# Recognition of a helix and its neighboring loop on adenosine monophosphate-protein transferase

An arginine stood out from a helix on adenosine monophosphate-protein transferase, offering a binder a charged, hydrogen-bonding tip and a long aliphatic stem. Alanines, leucines and acidic residues surrounded it, and a strand and loop from the start of the chain lay alongside. This surface was the target of an 86-residue minibinder.

Target sequence: MQLIAVRIEKPEEINFILGQSHFIKTVEDLHEALVTAVPGIQFGLAFCEASGPALVRWSGTDDAMIELAKRNALALACGHSFIIFLGAGFYPVNVLKAVQAVPEVCRIFCATANPTEVIVAETEQGRGILGVIDGIKSKGVEGEEEIAARKALLRRFGYKL

Starting binder sequence: GERVRYLPLDREARERLLELAERGDLEEMKRVVREYAARLGIDDIESVDVDIKVMKSGSGREIVFITFIVRRRDEIVEIPLTYVRR

Structure prediction before any mutation:
Amino acid sequence: MQLIAVRIEKPEEINFILGQSHFIKTVEDLHEALVTAVPGIQFGLAFCEASGPALVRWSGTDDAMIELAKRNALALACGHSFIIFLGAGFYPVNVLKAVQAVPEVCRIFCATANPTEVIVAETEQGRGILGVIDGIKSKGVEGEEEIAARKALLRRFGYKL
Amino acid sequence: GERVRYLPLDREARERLLELAERGDLEEMKRVVREYAARLGIDDIESVDVDIKVMKSGSGREIVFITFIVRRRDEIVEIPLTYVRR
């Protein structure tokens, strides 16, 4: 068994969602969930089929996001994994509930715009996702100044009143 | 048949190749990729080619998709680099 760190290759500002699902209708169901949840959403998604032809299946509304999804899904090549790239201005917080409600979705590994390394185990059978390194290592615990800054930032973005 | 596998760039190689891509220095990019591959134990390289695709996202931003194609006798190693042009 070999452990491999596969870096997600994407533009800095682009968010993605990485997960596992059980069935090939994932691309259709996720597409429908996303367009229903956020009108005009720009995204691309890919699903690694885990048997038979074992192809990367794909869907989406934005050609560049679709290309990102295809390339990264193939680089991972982990059976039954899916990845969704959200175009600039679209965010995981707005769609994660809809994604998780899709019946065949088993889990979400991460949803982030950070530089991310996916930890993959490879055997003679195939590849599996063990986890993710999402962004940088913790630097410390926030104090009063960092708490105040956090509260101000959330209000500037409009997430809190 | 010919095997294809994907090899990610590490942080240092990515930063170096981004600088070269912004300047359009195609031949230096190939040299850097050959060095990177060799450092990771990928030897007997017959060629390094560069495939470039530019796509416009819905936001109007141009995304550059580069694939470095490292060819060996029985294997192709593809190394991706993706960035926003602007």

All structures and binding outcomes described here were computed, not measured. Each variant was made from, and compared with, the best design at that point, called the parent.

In the starting model, the binder's second and third strands met the helix bearing that arginine, Arg71, and Tyr6 of its first strand rested on the target's Leu74 and Ala75. Its first helix and fourth strand reached the target loop containing Glu9 and Pro11.

## The sheet against the target helix

Tyrosine in place of Phe65, on the binder's third strand, scored far below the parent and was discarded. The phenylalanine had nestled among the target's Ala64, Glu67, Leu68 and Arg71, whereas the tyrosine variant could not be placed reliably on the target. The added hydroxyl probably found too little room, or no partner to compensate for the water it would shed on burial.

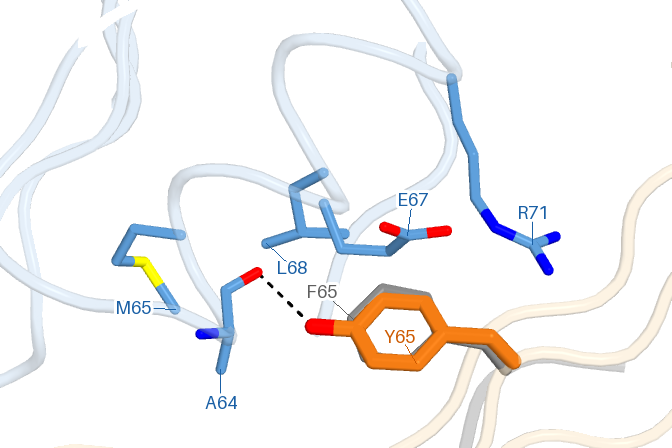
Tyrosine (orange) in place of the binder's Phe65 (gray), with target residues Ala64, Met65, Glu67, Leu68 and Arg71 in blue. The close-ups each come from a single predicted structure, whose polar contacts are dashed; the text goes by what most predictions agree on, which may be fewer bonds.

A variant with histidine in place of Lys53, glutamine in place of Thr67 and tyrosine in place of Leu81 came out far behind in the prediction and was dropped. In the parent's sheet, Lys53 formed a salt bridge with target Glu67, Thr67 hydrogen-bonded to target Arg71, and Leu81 grazed target Glu9. No dependable arrangement of the new complex emerged, and the damage could not be assigned to any one replacement.

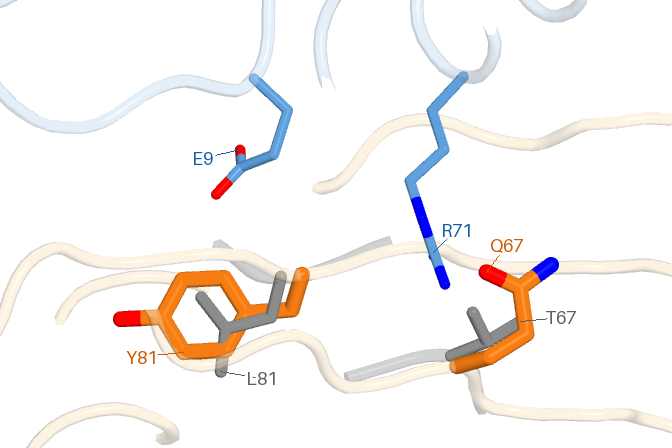
Glutamine in place of Thr67 and tyrosine in place of Leu81, laid onto the parent's pose near target Glu9 and Arg71.

## The target's N-terminal strand and loop

With serine in place of Thr82, on the fourth strand, predicted affinity increased greatly, and this variant became the parent. Serine kept the backbone hydrogen bond to target Glu9 and exchanged threonine's packing against that residue for a side-chain hydrogen bond. Elsewhere, binder Arg14 gained a hydrogen bond to the backbone of target Lys10, and the backbone of binder Leu81 gained one to Arg71, while binder Ile63 eased off target Pro11. Removing a methyl group may have let the strand settle better, so the gain need not have come from any single bond.

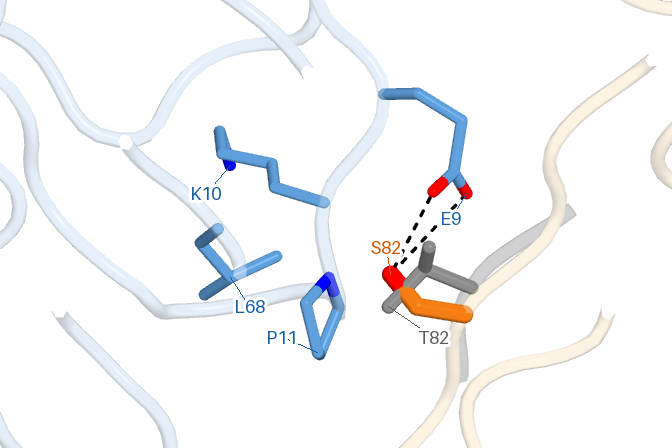
Serine in place of Thr82, with target Glu9, Lys10, Pro11 and Leu68.

Serine in place of Pro8, in the loop after the binder's first strand, scored above the parent and was carried forward. Proline had only brushed target Arg7. Serine packed against it and hydrogen-bonded to its backbone, and binder Arg14 picked up packing against Glu9. A small hydroxyl side chain can pair with exposed backbone as a proline ring cannot, which plausibly explained the gain.

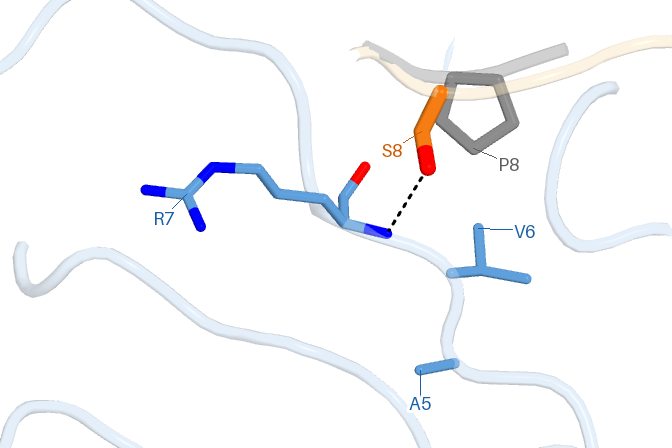
Serine in place of Pro8, beside target Ala5, Val6 and Arg7.

## Around Glu67 and Arg71, and behind the binding face

Asparagine in place of Lys53, on the second strand, was predicted to be tolerated but offered no advantage, so lysine stayed. The shorter, neutral side chain gave up the salt bridge to target Glu67 and found no other lasting contact. The ion pair was apparently worth little, as is common where water competes for the charges.

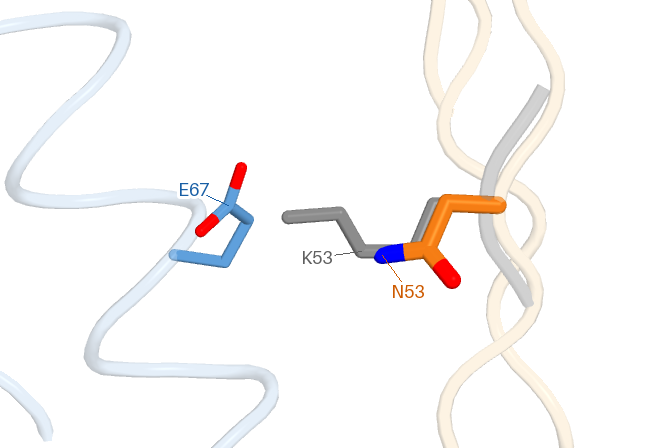
Asparagine in place of Lys53, with target Glu67.

Alanine in place of Val33, in the binder's second helix, scored level with the parent and was not kept. Neither residue engaged the target. The packing of binder Arg14 against Glu9 lapsed without evident cost.

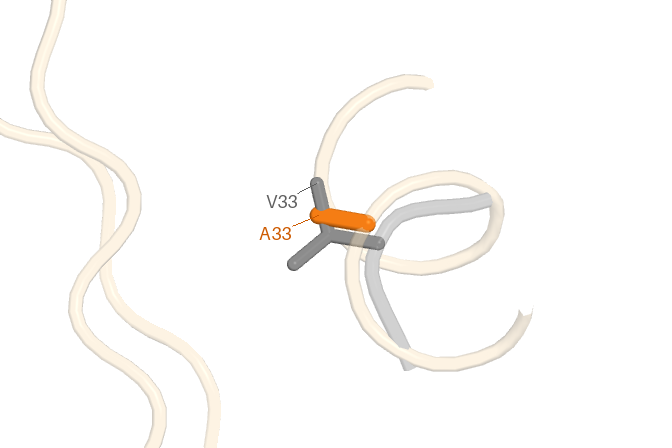
Alanine in place of Val33, with no target residue near enough to be drawn.

Isoleucine in place of Leu81, on the fourth strand, decreased predicted affinity, and leucine was retained. The backbone hydrogen bond to target Arg71 survived, but the adjacent binder residue, Pro80, no longer lay against Glu9. Isoleucine branches closer to the backbone than leucine does, and this difference in shape may have disturbed the seating of the strand.

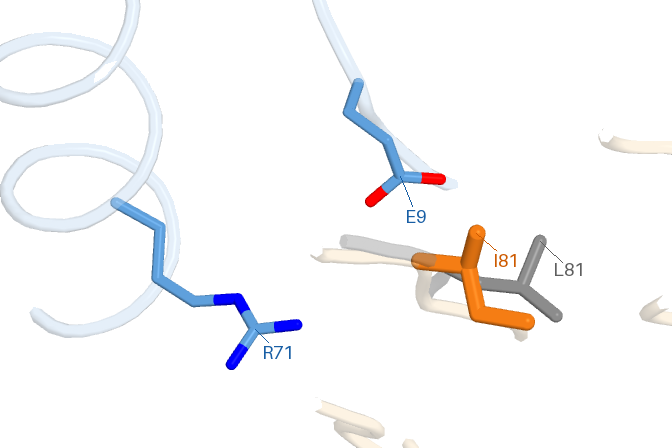
Isoleucine in place of Leu81, with target Glu9 and Arg71.

With isoleucine in place of Lys53, the design came out about even in the prediction, and the parent stood. The salt bridge to target Glu67 disappeared again, along with the hydrogen bonds from the binder's Leu81 backbone to Arg71 and from its Ser82 side chain to Glu9. A polar and a nonpolar substitute had now each sufficed, suggesting that the charge here was dispensable.

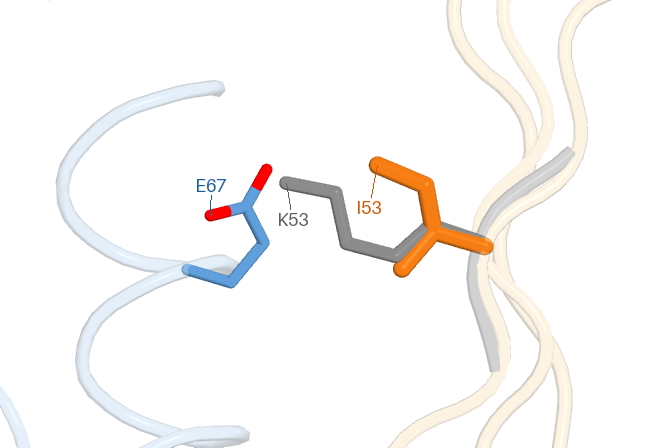
Isoleucine in place of Lys53, near target Glu67.

Leucine in place of Ile66, on the third strand, left predicted affinity essentially unchanged and was not adopted. Either residue hydrogen-bonded to target Arg71 through its backbone, an interaction that asks little of the side chain. Only the packing of binder Arg14 against Glu9 was lost.

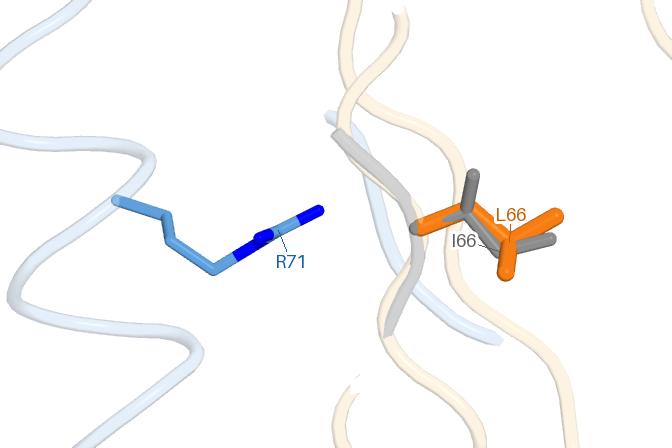
Leucine in place of Ile66, with target Arg71.

## The charged flanks of the site

Aspartate in place of Arg14, in the binder's first helix, was predicted to be damaging and was set aside. Arginine had lain along target Glu9, formed a salt bridge with it and hydrogen-bonded to the backbone of Lys10. Aspartate paired instead with target Arg7, which also gained a hydrogen bond with the backbone of binder Leu9. The new pairing apparently could not make up for the long cationic side chain's hold on the loop.

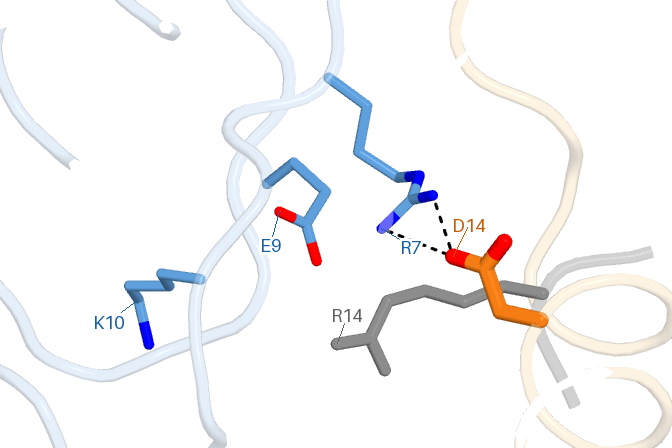
Aspartate in place of Arg14, with target Arg7, Glu9 and Lys10.

Arginine in place of Lys56, alanine in place of Ser57 and glutamate in place of Arg61 together scored far below the parent and were abandoned. On the binder's second strand, Lys56 had skimmed target Ala64, and Ser57 had skimmed Asp62 and Ala64. Arg61, on the third, had no persistent partner. The variant gave no trustworthy binding geometry, which such faint contacts did not explain. Charge reversal near an acidic part of the target was one possible cause, but it was not tested alone.

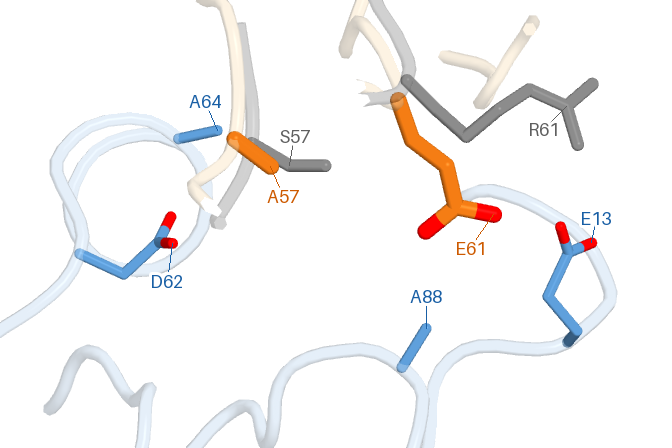
Glutamate in place of Arg61 and alanine in place of Ser57, laid onto the parent's pose with target Glu13, Asp62, Ala64 and Ala88.

## The neighbors of Phe65

Arginine in place of Ile66 came out neither ahead nor behind in the prediction, so isoleucine remained. The backbone hydrogen bond from this position to target Arg71 persisted, although that from binder Leu81 did not, and binder Ser82 switched its side-chain bond to the backbone of Glu9. Tolerance of both leucine and arginine fitted a position that contributed mainly through its main chain.

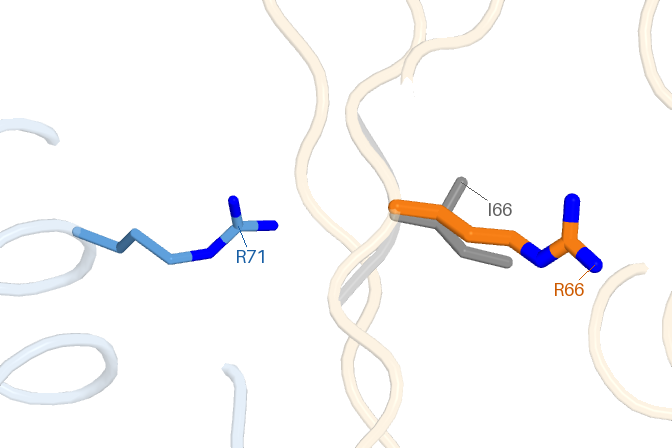
Arginine in place of Ile66, beside target Arg71.

Leucine in place of Met55, on the second strand, scored about the same as the parent and was not taken forward. Methionine had covered target Asp63, Ala64 and Glu67, whereas leucine reached only Ala64 and Glu67. Nonpolar cover of that smaller patch seemed sufficient.

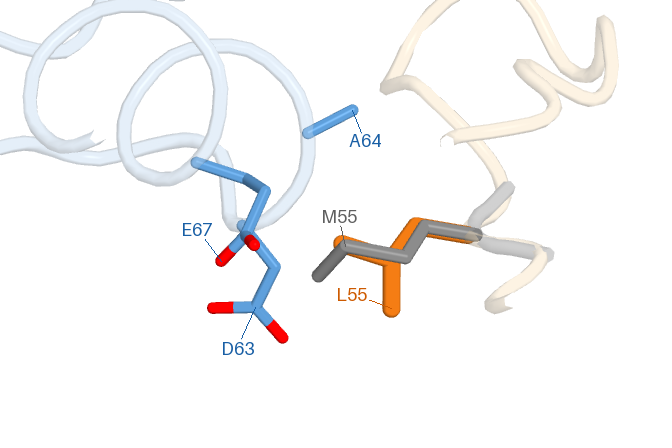
Leucine in place of Met55, with target Asp63, Ala64 and Glu67.

Tryptophan in place of Thr67, on the third strand, was predicted to be tolerated, without displacing the parent. The indole packed against target Arg71 where threonine had hydrogen-bonded to it. The bonds from the binder's Leu81 backbone to Arg71 and from its Ser82 side chain to Glu9 were lost. Aromatic rings associate well with arginine, so the new packing may have offset these losses.

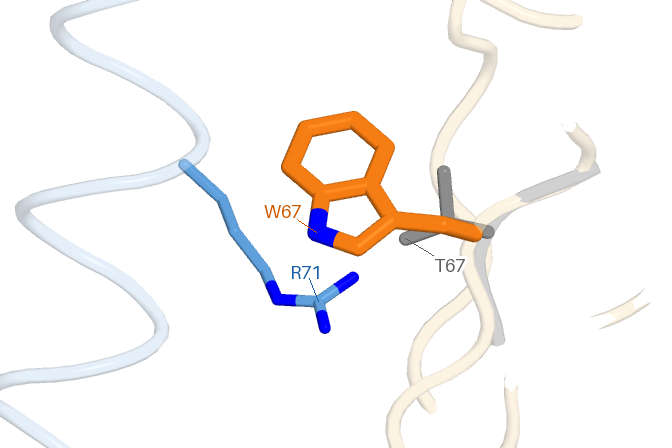
Tryptophan in place of Thr67, with target Arg71.

## The surface from Arg7 to Pro11

With lysine in place of Leu9, in the loop before the binder's first helix, predicted affinity decreased sharply, and the replacement was rejected. Leucine had made only glancing contact with target Arg7, and lysine made none that lasted. The effects spread further. Binder Tyr6 left target Leu74 and met Arg7, Ser8 lost its bond to the Arg7 backbone, Arg14 stopped packing against Glu9, and Ile63 came to rest on target Ala64. Leucine may have braced the binder's own loop in a way that a charged residue could not.

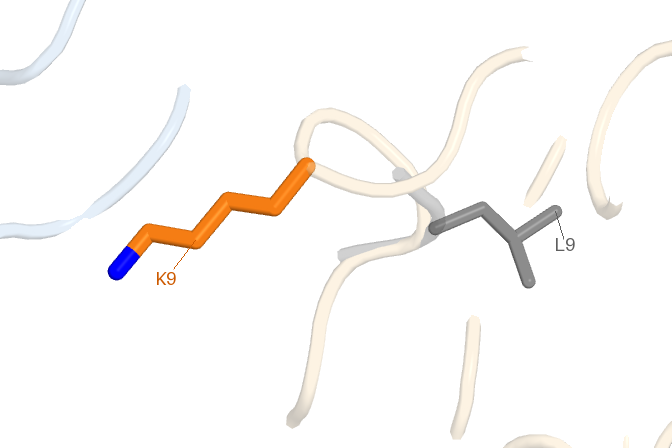
Lysine in place of Leu9, with the parent laid onto the new pose and no target residue close enough to be drawn.

Asparagine in place of Ser8, arginine in place of Leu9 and leucine in place of Arg14 came out far behind in the prediction, leaving the parent unchanged. Asparagine still lay against target Arg7 but lacked the bond to its backbone. The new arginine, like the leucine before it, only grazed Arg7, and leucine at position 14 gave up the contacts with Glu9 and Lys10. Binder Tyr6 again left Leu74, while Ile63 and Ser82 gained packing against target Ala64 and Pro11, respectively. The result echoed the single replacements at positions 9 and 14, though the share of each change was unknown.

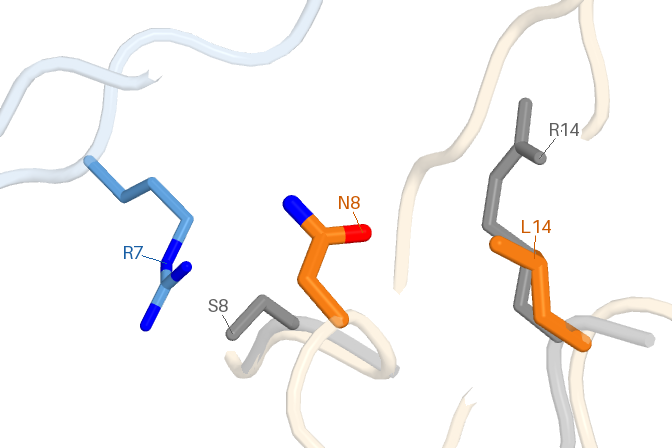
Asparagine in place of Ser8 and leucine in place of Arg14 near target Arg7, with the parent laid onto the new pose.

Methionine in place of Arg11, isoleucine in place of Leu18 and alanine in place of Ser57 came out ahead in the prediction, and the variant became the parent. In the binder's first helix, Met11 packed against target Arg7, which Arg11 had scarcely reached, and position 18 remained out of contact. Ala57, like serine, only skimmed target Asp62 and Ala64. The side-chain bond of binder Ser82 moved to the backbone of Glu9. Exchanging a like charge beside Arg7 for a flexible nonpolar chain was a plausible source of the gain, but no variant isolated it.

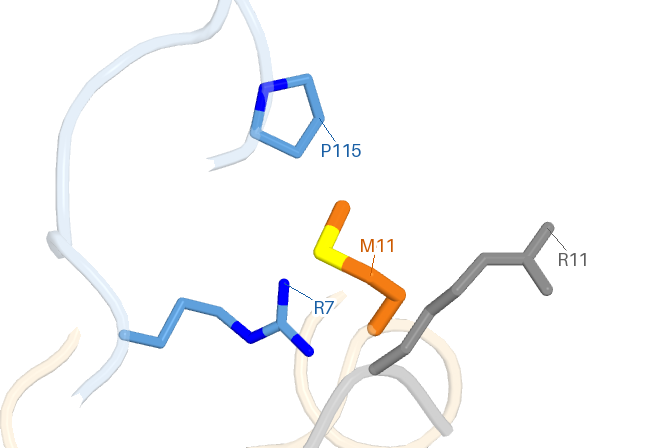
Methionine in place of Arg11, with target Arg7 and Pro115.

Alanine in place of Val84, on the fourth strand, scored on a par with this new parent and was not kept. Alanine still rested on target Pro11, suggesting that a methyl group was enough there. Binder Ser82 traded its side-chain bond to the Glu9 backbone for packing, and the Leu81 backbone lost its bond to Arg71.

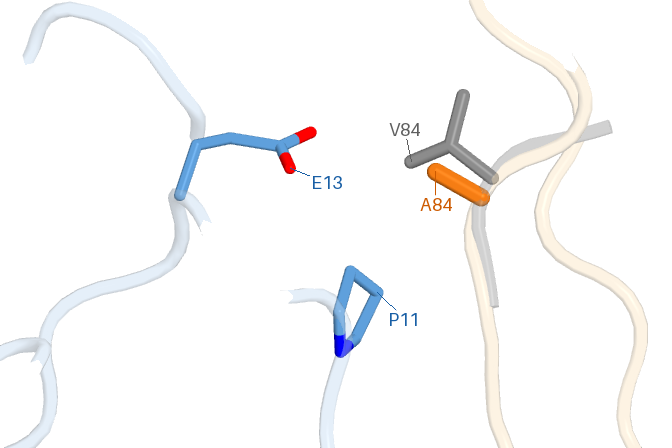
Alanine in place of Val84, with target Pro11 and Glu13.

## The interface as a whole

The best design carried serine in place of both Pro8 and Thr82, methionine in place of Arg11, isoleucine in place of Leu18 and alanine in place of Ser57. It scored far above the starting design, and its interface was predicted with confidence.

Final binder sequence: GERVRYLSLDMEARERLIELAERGDLEEMKRVVREYAARLGIDDIESVDVDIKVMKAGSGREIVFITFIVRRRDEIVEIPLSYVRR

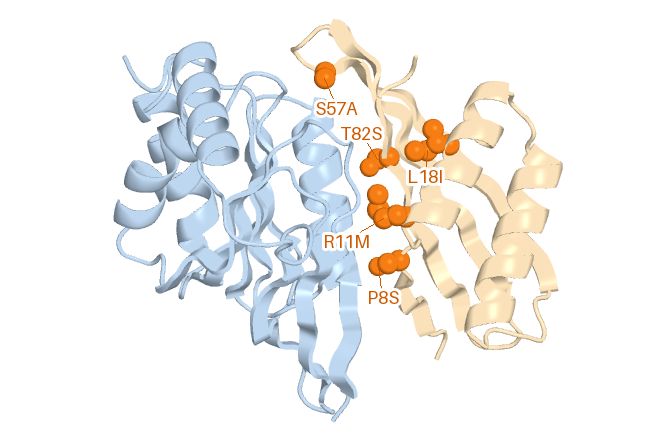
The whole final complex, with the target in pale blue, the binder in pale orange and the side chains that differ from the start as orange spheres.

Against the target helix, the predictions favored phenylalanine at binder position 65, set among Ala64, Glu67, Leu68 and Arg71. Its surroundings were permissive. Position 55 accepted methionine or leucine, position 67 accepted threonine or tryptophan, position 66 bonded through its backbone, and position 53 did not need its salt bridge. Binder Tyr6 covered target Leu74 and Ala75 but was never varied.

Along the target's N-terminal strand and loop, the predictions favored serine at binder position 82 beside Glu9, serine at 8 against the Arg7 backbone, and arginine at 14 reaching Glu9 and Lys10. Leucine was preferred at 9 and 81, even though those side chains made little contact with the target, and a small nonpolar residue sufficed at 84. Methionine at 11 was favored only as part of a combined change.

The single replacements that the predictions disfavored were a hydroxyl on the ring at 65, a charged side chain at 9, an acid at 14 and β-branching at 81. The combined changes at 53, 67 and 81, at 56, 57 and 61, and at 8, 9 and 14 were also predicted to be strongly damaging.